Designing a nanobody against a molybdopterin synthase subunit

A lone tryptophan stands out on this target, the sulfur carrier subunit of molybdopterin synthase from Burkholderiales. It shares the binding site with an alanine-rich helix and a strand bearing arginine and lysine.

Target sequence: MSGATIKVLYFARVAELVGKRTEDWPLAETVTGAQLLAALAARYPQLEPAERLKLAVNQTHVKVGASVRPGDEVAVFEPVTGG

Starting nanobody (VHH): QVQLVESGGALVQPGGSLRLSCAASGFTSSNYIMRWYRQAPGKEREWVAAIVLLSGYTTYEDSVKGRFTISRDDARNTVYLQMNSLKPEDTAVYYCAAVEVRLSDDEIIPKTPSHWGQGTQVTVSS

Structure prediction before any mutation:
Amino acid sequence: MSGATIKVLYFARVAELVGKRTEDWPLAETVTGAQLLAALAARYPQLEPAERLKLAVNQTHVKVGASVRPGDEVAVFEPVTGG
Amino acid sequence: QVQLVESGGALVQPGGSLRLSCAASGFTSSNYIMRWYRQAPGKEREWVAAIVLLSGYTTYEDSVKGRFTISRDDARNTVYLQMNSLKPEDTAVYYCAAVEVRLSDDEIIPKTPSHWGQGTQVTVSS
């Protein structure tokens, strides 16, 4: 079996900034959504122009304090803005 | 205001080791991502390594993974880059950078602009 991962999906502007639509992200232990988003921002400095990043875990929008576990599917996106 | 000062750059032989330091001051919170970048002659600046100060999460560009280690001393607001098994292609000016990250209930806000140091020269040559 391969090492523990989550599947990260990037949408819209986030996908453009990262340069990919999906990625297997190593994750051996449960983290919070905030920890994951900070790790993604650390890995992809291209995300700095994004004003806001949100996540959904297993197709459910979650707060940044929610748990992300190995094996989860995580979507990362910006909220739609009027501007 | 945030100020970053890099030090430790030197001339080293291939296979050698070097430790860079980035002393930070003026942080307004603990929610900073610290990064090392490098720029080789005639090339674009590239990301090398990062650490999330709050959690200690580290990540590396593929070509340095296993050879470089980013670490921190939170008490002194200093980040280090330990560089082992140095190669001529590691020759570059190395820059430290910081970005504040803001959190709310359901989102993270990467704060821009990033803060940059002035750089420190690393030369790997026989």
């Amino acid at each position: 079996m391969s090492g523990a991962t989550i599947k990260v999906l990037y949408f819209a502007r986030v996908a453009e900034l990262v340069g990919k639509r999906t990625e297997d992200w190593p994750l051996a232990e449960t983290v919070t959504g905030a920890q994951l988003l900070a790790a993604l921002a650390a890995r992809y400095p291209q995300l700095e122009p994004a004003e806001r990043l949100k996540l959904a875990v297993n197709q459910t929008h979650v707060k940044v304090g929610a748990s992300v576990r190995p094996g989860d599917e995580v979507a990362v996106f910006e909220p739609v803005t009027g501007g | 205001q945030v100020q970053l000062v890099e030090s430790g750059g030197a001339l080293v032989q291939p296979g050698g080791s070097l430790r860079l330091s980035c002393a930070a001051s003026g942080f307004t919170s603990s929610n900073y991502i610290m990064r090392w970048y490098r720029q080789a002659p005639g090339k674009e600046r590239e990301w090398v390594a990062a650490i999330v100060l709050l959690s200690g999460y580290t990540t590396y560009e593929d070509s340095v993974k296993g050879r470089f280690t980013i670490s921190r001393d939170d008490a002194r607001n200093t980040v280090y880059l330990q560089m082992n098994s140095l190669k001529p292609e590691d020759t570059a000016v190395y820059y430290c950078a910081a970005v504040e990250v803001r959190l709310s209930d359901d989102e993270i806000i990467p704060k821009t602009p990033s803060h940059w140091g002035q750089g420190t020269q690393v030369t790997v040559s026989s």

Every structure and binding outcome here comes from computation, and none from experiment. Residues are numbered sequentially along each chain, without an antibody numbering scheme.

In the starting model, the binder's CDR1, CDR2 and framework residue W47 meet the target's helical stretch from A38 to E48, with CDR2 also reaching the tryptophan, W25. CDR3 runs along target R52 to K54 and out to K63 and V64. Each step makes one swap in the best design so far, and the swapped residue always belongs to the binder.

1. R35N shortens a CDR1 arginine that hydrogen bonds to the backbone of target A41, rests against P45 and forms a salt bridge with E48. As long as R35N is included, the binder is predicted to fall far short of the starting design, so R35 stays. No reliable bound arrangement emerges, probably because asparagine lacks the reach and charge for those contacts.

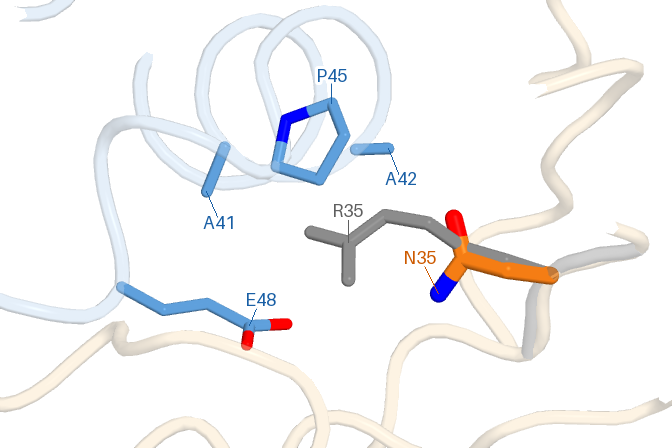
R35N is overlaid on the earlier pose, with the old side chain gray, the new one orange and target A41, A42, P45 and E48 blue. These views use one predicted model apiece and draw its polar contacts as dashes; the text follows the consensus of the predictions, so the two can differ.

2. V52I adds a carbon to a CDR2 valine that sits against target A38. All told, the V52I variant is predicted to bind far more weakly, and valine stays. The model cannot place this binder with confidence, which suggests that there is little spare room against the helix here.

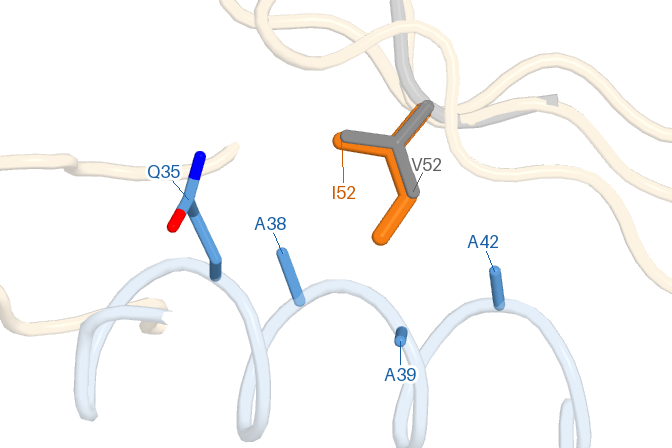
V52I is overlaid on the earlier pose beside target Q35, A38, A39 and A42.

3. I108F replaces a CDR3 isoleucine that touches target L37, A38 and L53 and shares a backbone hydrogen bond with L53. For this variant, predicted affinity is higher than for the starting design, and I108F is carried forward. Phenylalanine keeps those contacts and also reaches target A41, so the ring likely fills the hydrophobic space between helix and strand more completely.

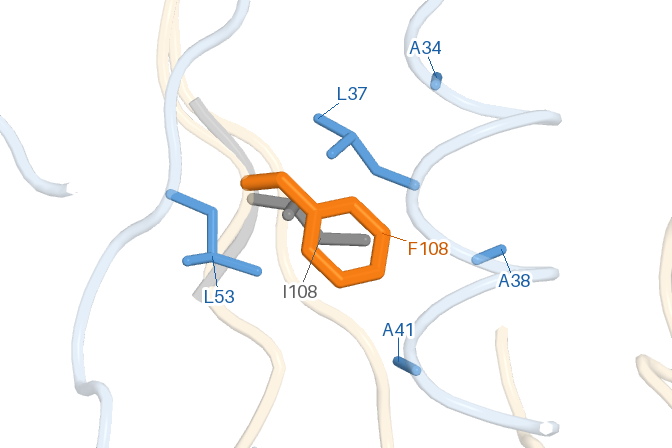
I108F is shown among target A34, L37, A38, A41 and L53.

4. Y57A removes a CDR2 ring that lies against target W25 and A39. With Y57A included, the binder is expected to trail the best design so far by a wide margin, and the swap is dropped. No dependable complex is modelled. A methyl group presumably cannot span the distance to the tryptophan.

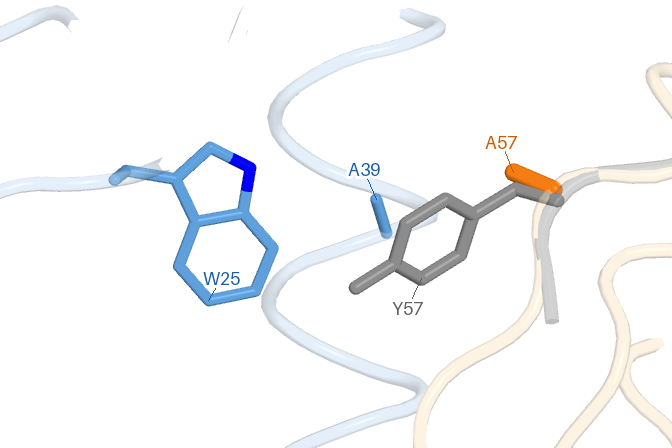
Y57A is shown with target W25 and A39.

5. K111R changes a CDR3 lysine that only grazes target E48. Overall, the variant is predicted to bind about as well as the best design so far, which keeps K111. Arginine also just brushes E48, and although binder T112 gains contact with that glutamate, exchanging these positive side chains seems to matter little.

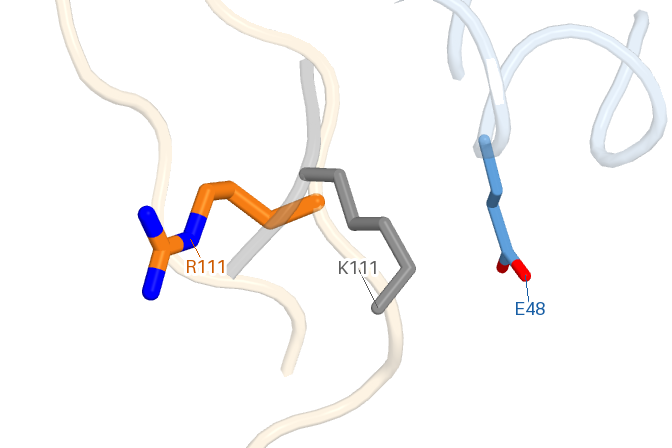
K111R is shown near target E48.

6. I109L moves the branch point of a CDR3 side chain that leans on target R52. Predicted affinity is similar to that of the best design so far, and I109 stays. Leucine meets R52 as well, suggesting that either hydrophobic shape can lie along the arginine.

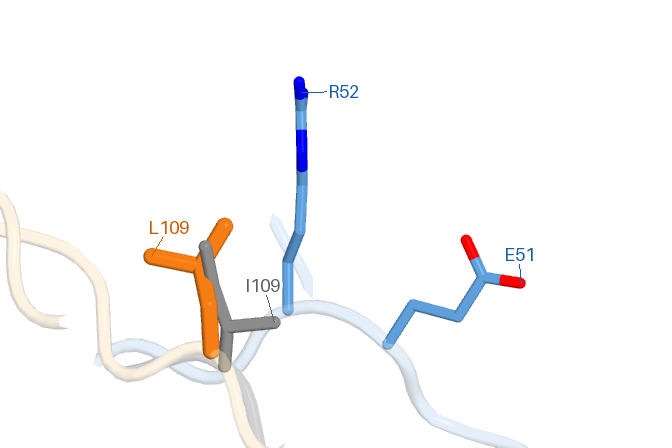
I109L is shown beside target E51 and R52.

7. I109D puts an acid in place of that same isoleucine against target R52. As long as I109D is present, the binder is predicted to greatly underperform the best design so far, so it is set aside. Its placement on the target becomes uncertain. An opposite charge might seem a natural partner for arginine, but this contact appears to depend on nonpolar surface, which isoleucine and leucine both supply.

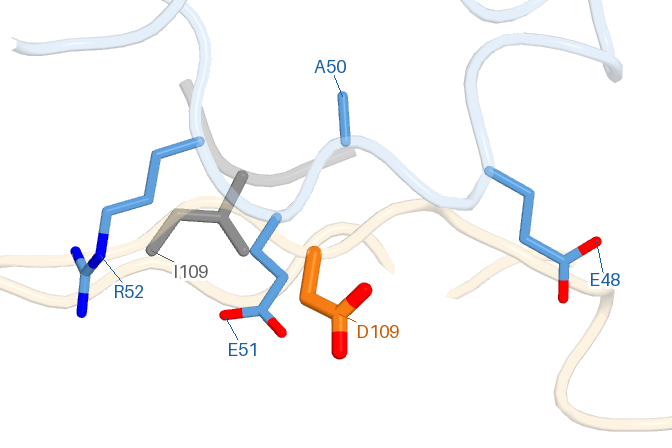
I109D is overlaid on the earlier pose near target E48, A50, E51 and R52.

8. I33A trims a CDR1 isoleucine that covers target A41 and A42. All told, the I33A variant binds far more weakly in the prediction, and I33 stays. No trustworthy pose results. Because the target's alanines project so little, the binder probably has to provide the bulk that closes the gap.

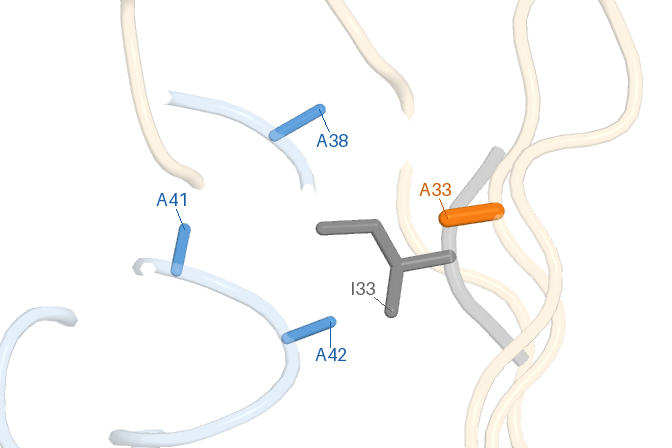
I33A is shown facing target A38, A41 and A42.

9. Y57R exchanges the tyrosine on target W25 and A39 for a long, positive side chain. Computed affinity is far lower than for the best design so far, and the swap is rejected. The model settles on no convincing complex. Arginine can stack on tryptophan in other settings, but its charge and flexibility may suit this nonpolar patch poorly.

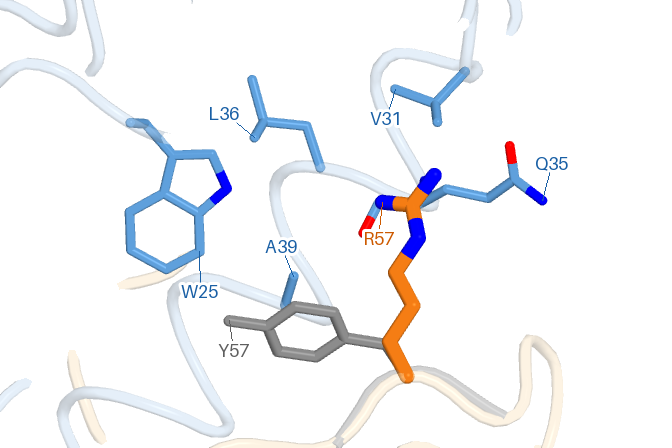
Y57R is overlaid on the earlier pose with target W25, V31, Q35, L36 and A39.

10. Y57L offers target W25 and A39 an aliphatic side chain in place of the tyrosine. With Y57L included, the binder is expected to underperform the best design so far, and Y57 stays. Leucine holds on to A39 but loses W25. The penalty is milder than with alanine or arginine, suggesting that hydrophobic bulk does part of the job and the aromatic ring adds the reach to the tryptophan.

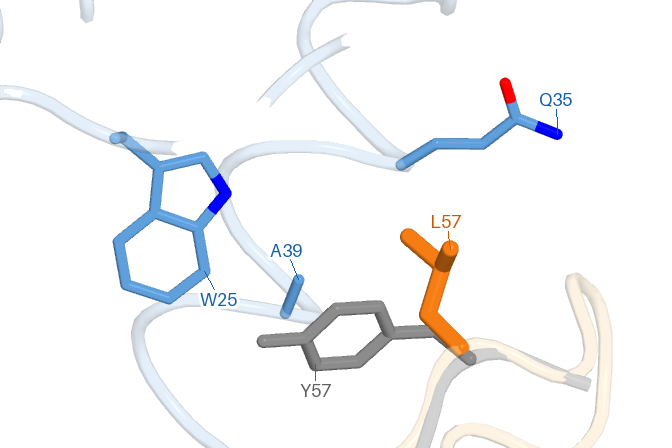
Y57L is shown with target W25, Q35 and A39.

11. R35V replaces the CDR1 arginine, which in the current model hydrogen bonds to the backbone of target A41 and touches P45. The R35V variant is predicted to bind much more weakly and is discarded. Its binding position is unresolved. Since neither a polar nor a nonpolar short residue substitutes, arginine's length and hydrogen-bonding tip are likely what count.

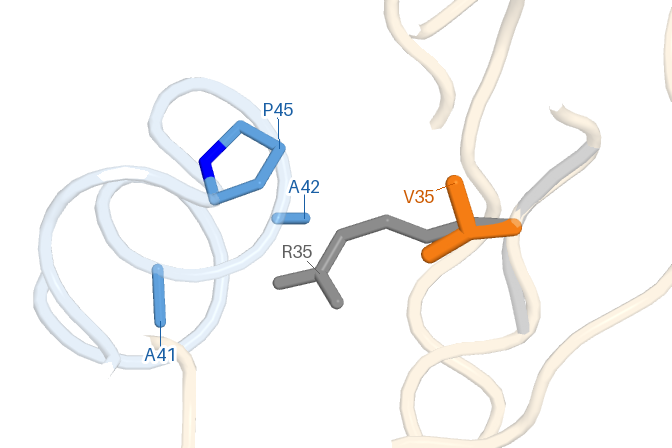
R35V is overlaid on the earlier pose beside target A41, A42 and P45.

12. I33V takes a single carbon from the isoleucine over target A41 and A42. For this variant, predicted affinity is far below that of the best design so far, and isoleucine is retained. There is no reliable complex to inspect, but together with I33A the result implies that the side chain's full length is needed.

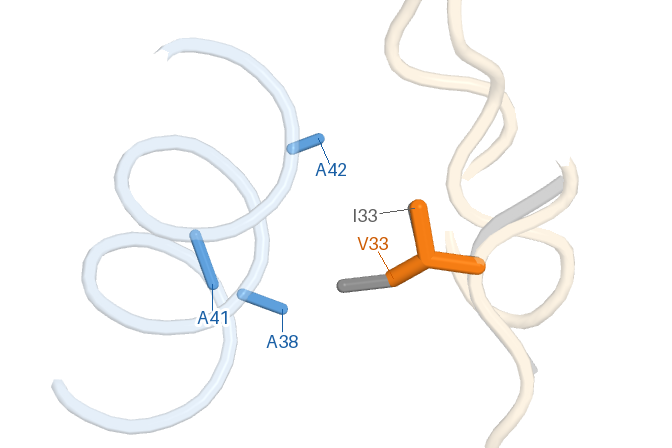
I33V is shown opposite target A38, A41 and A42.

13. L103E turns a CDR3 leucine that touches target A34 into an acid. As long as L103E is included, the binder is predicted to outbind the best design so far, so it is carried forward with I108F. Glutamate keeps A34 and adds contact with target V64, which may account for the gain. Its charge could also suit the neighboring target K63, although no salt bridge between them appears.

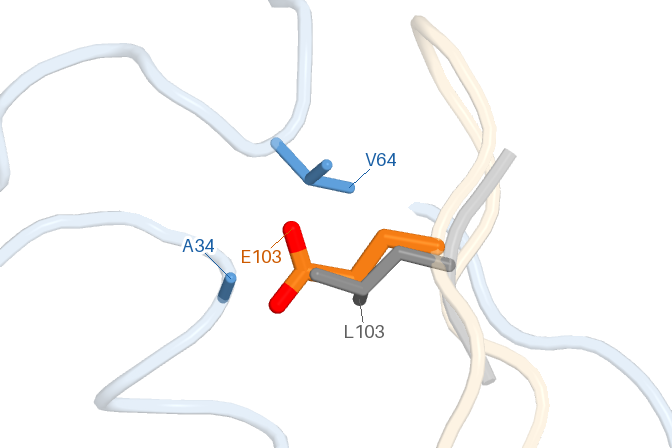
L103E is shown with target A34 and V64.

14. T112R lengthens a CDR3 threonine that has no consistent contact with the target. All told, the T112R variant is expected to bind much as the best design so far does, and T112 stays. Arginine reaches target E48 without forming a salt bridge, and this peripheral touch seems to add little.

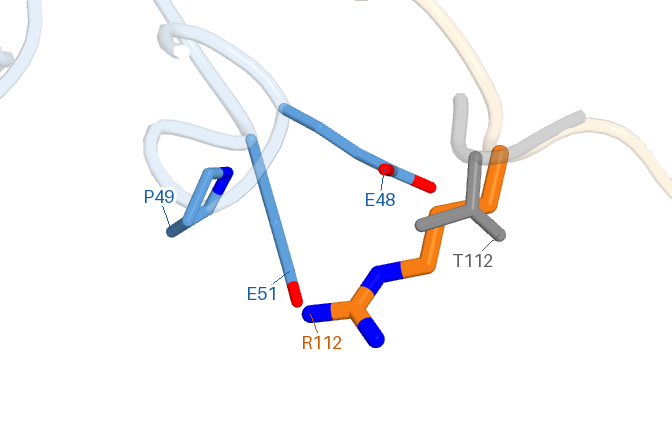
T112R is shown near target E48, P49 and E51.

15. F108D puts a small acid in place of the ring that meets target L37, A38, A41 and L53, at the position whose backbone bonds to L53. Modelled affinity is far lower than for the best design so far, so F108 remains. The binder no longer has a well-defined pose. Aspartate probably leaves the hydrophobic space unfilled while forcing a charge into it.

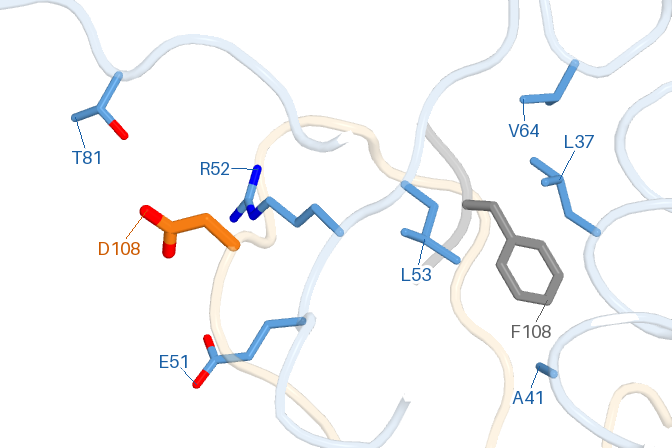
F108D is overlaid on the earlier pose amid target residues including L37, A41, R52 and L53.

16. I33V again shortens the isoleucine on target A41 and A42, now in a binder that carries L103E. With this swap included, the binder is predicted to fall far behind the best design so far, and I33 stays. Once more no credible pose emerges, so the gain in CDR3 apparently cannot make up for a shorter side chain in CDR1.

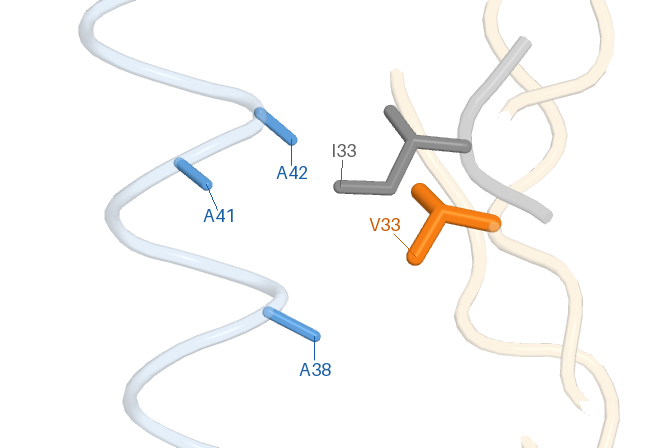
I33V is shown with target A38, A41 and A42.

17. E107K reverses the charge of a CDR3 glutamate that forms a salt bridge with target R52 and lies against R52, K54 and P79. Overall, the variant is predicted to bind far more weakly, and E107 is kept. Lysine loses those contacts and only skims target V64, while binder D106 picks up contact with target K63. Repulsion from R52 and K54, on top of the lost salt bridge, is the likely cause.

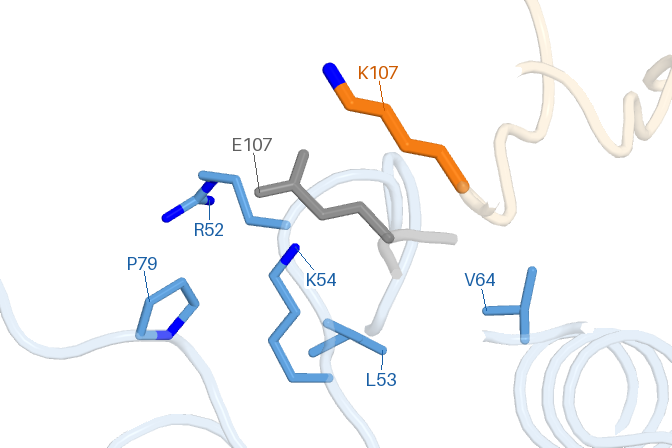
E107K is shown with target R52, L53, K54, V64 and P79.

18. P110M replaces a CDR3 proline that makes only glancing contact with target A41, A50 and E51. For this variant, predicted affinity is far higher than for the best design so far, and the swap is kept. Methionine settles against target A41, L47, E48 and E51 and forms a backbone hydrogen bond with E51. Binder T112 and S114 also gain hydrogen bonds, to target E51 and E48 respectively. Proline has no backbone NH and restricts the chain, so methionine plausibly helps both by filling space and by letting the loop pair with the target.

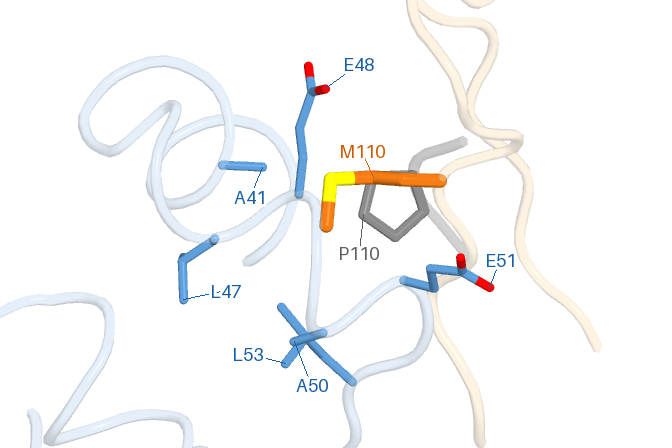
P110M is shown among target A41, L47, E48, A50, E51 and L53.

The best design overall is L103E/I108F/P110M. It has a confidently modelled interface and is predicted to bind far more strongly than the start.

Final sequence: QVQLVESGGALVQPGGSLRLSCAASGFTSSNYIMRWYRQAPGKEREWVAAIVLLSGYTTYEDSVKGRFTISRDDARNTVYLQMNSLKPEDTAVYYCAAVEVRESDDEFIMKTPSHWGQGTQVTVSS

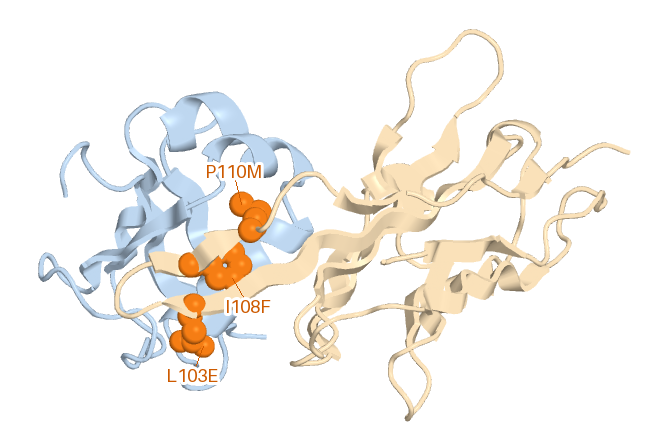
The whole final complex is shown with the target pale blue, the binder pale orange and the side chains that differ from the start as orange spheres.

Against the target's alanine-rich helix, the predictions favor closely fitted binder side chains: isoleucine at 33, valine at 52, and arginine at 35 to reach the backbone of target A41 and the charge of E48. Target W25 is best served by an aromatic residue, tyrosine, at binder position 57.

In CDR3, the predictions favor large hydrophobic residues at 108 and 110, with backbones able to hydrogen bond to target L53 and E51. They also favor glutamate at 103 and 107, and either isoleucine or leucine at 109. Binder D105 and D106 pair with target K63 and K54, though no swap tests them, while positions 111 and 112 accept arginine with little effect. The changes to avoid are shortening 33 or 35, enlarging 52, losing the ring at 57, placing an acid at 108 or 109, and turning a positive charge at 107 toward the target's basic strand.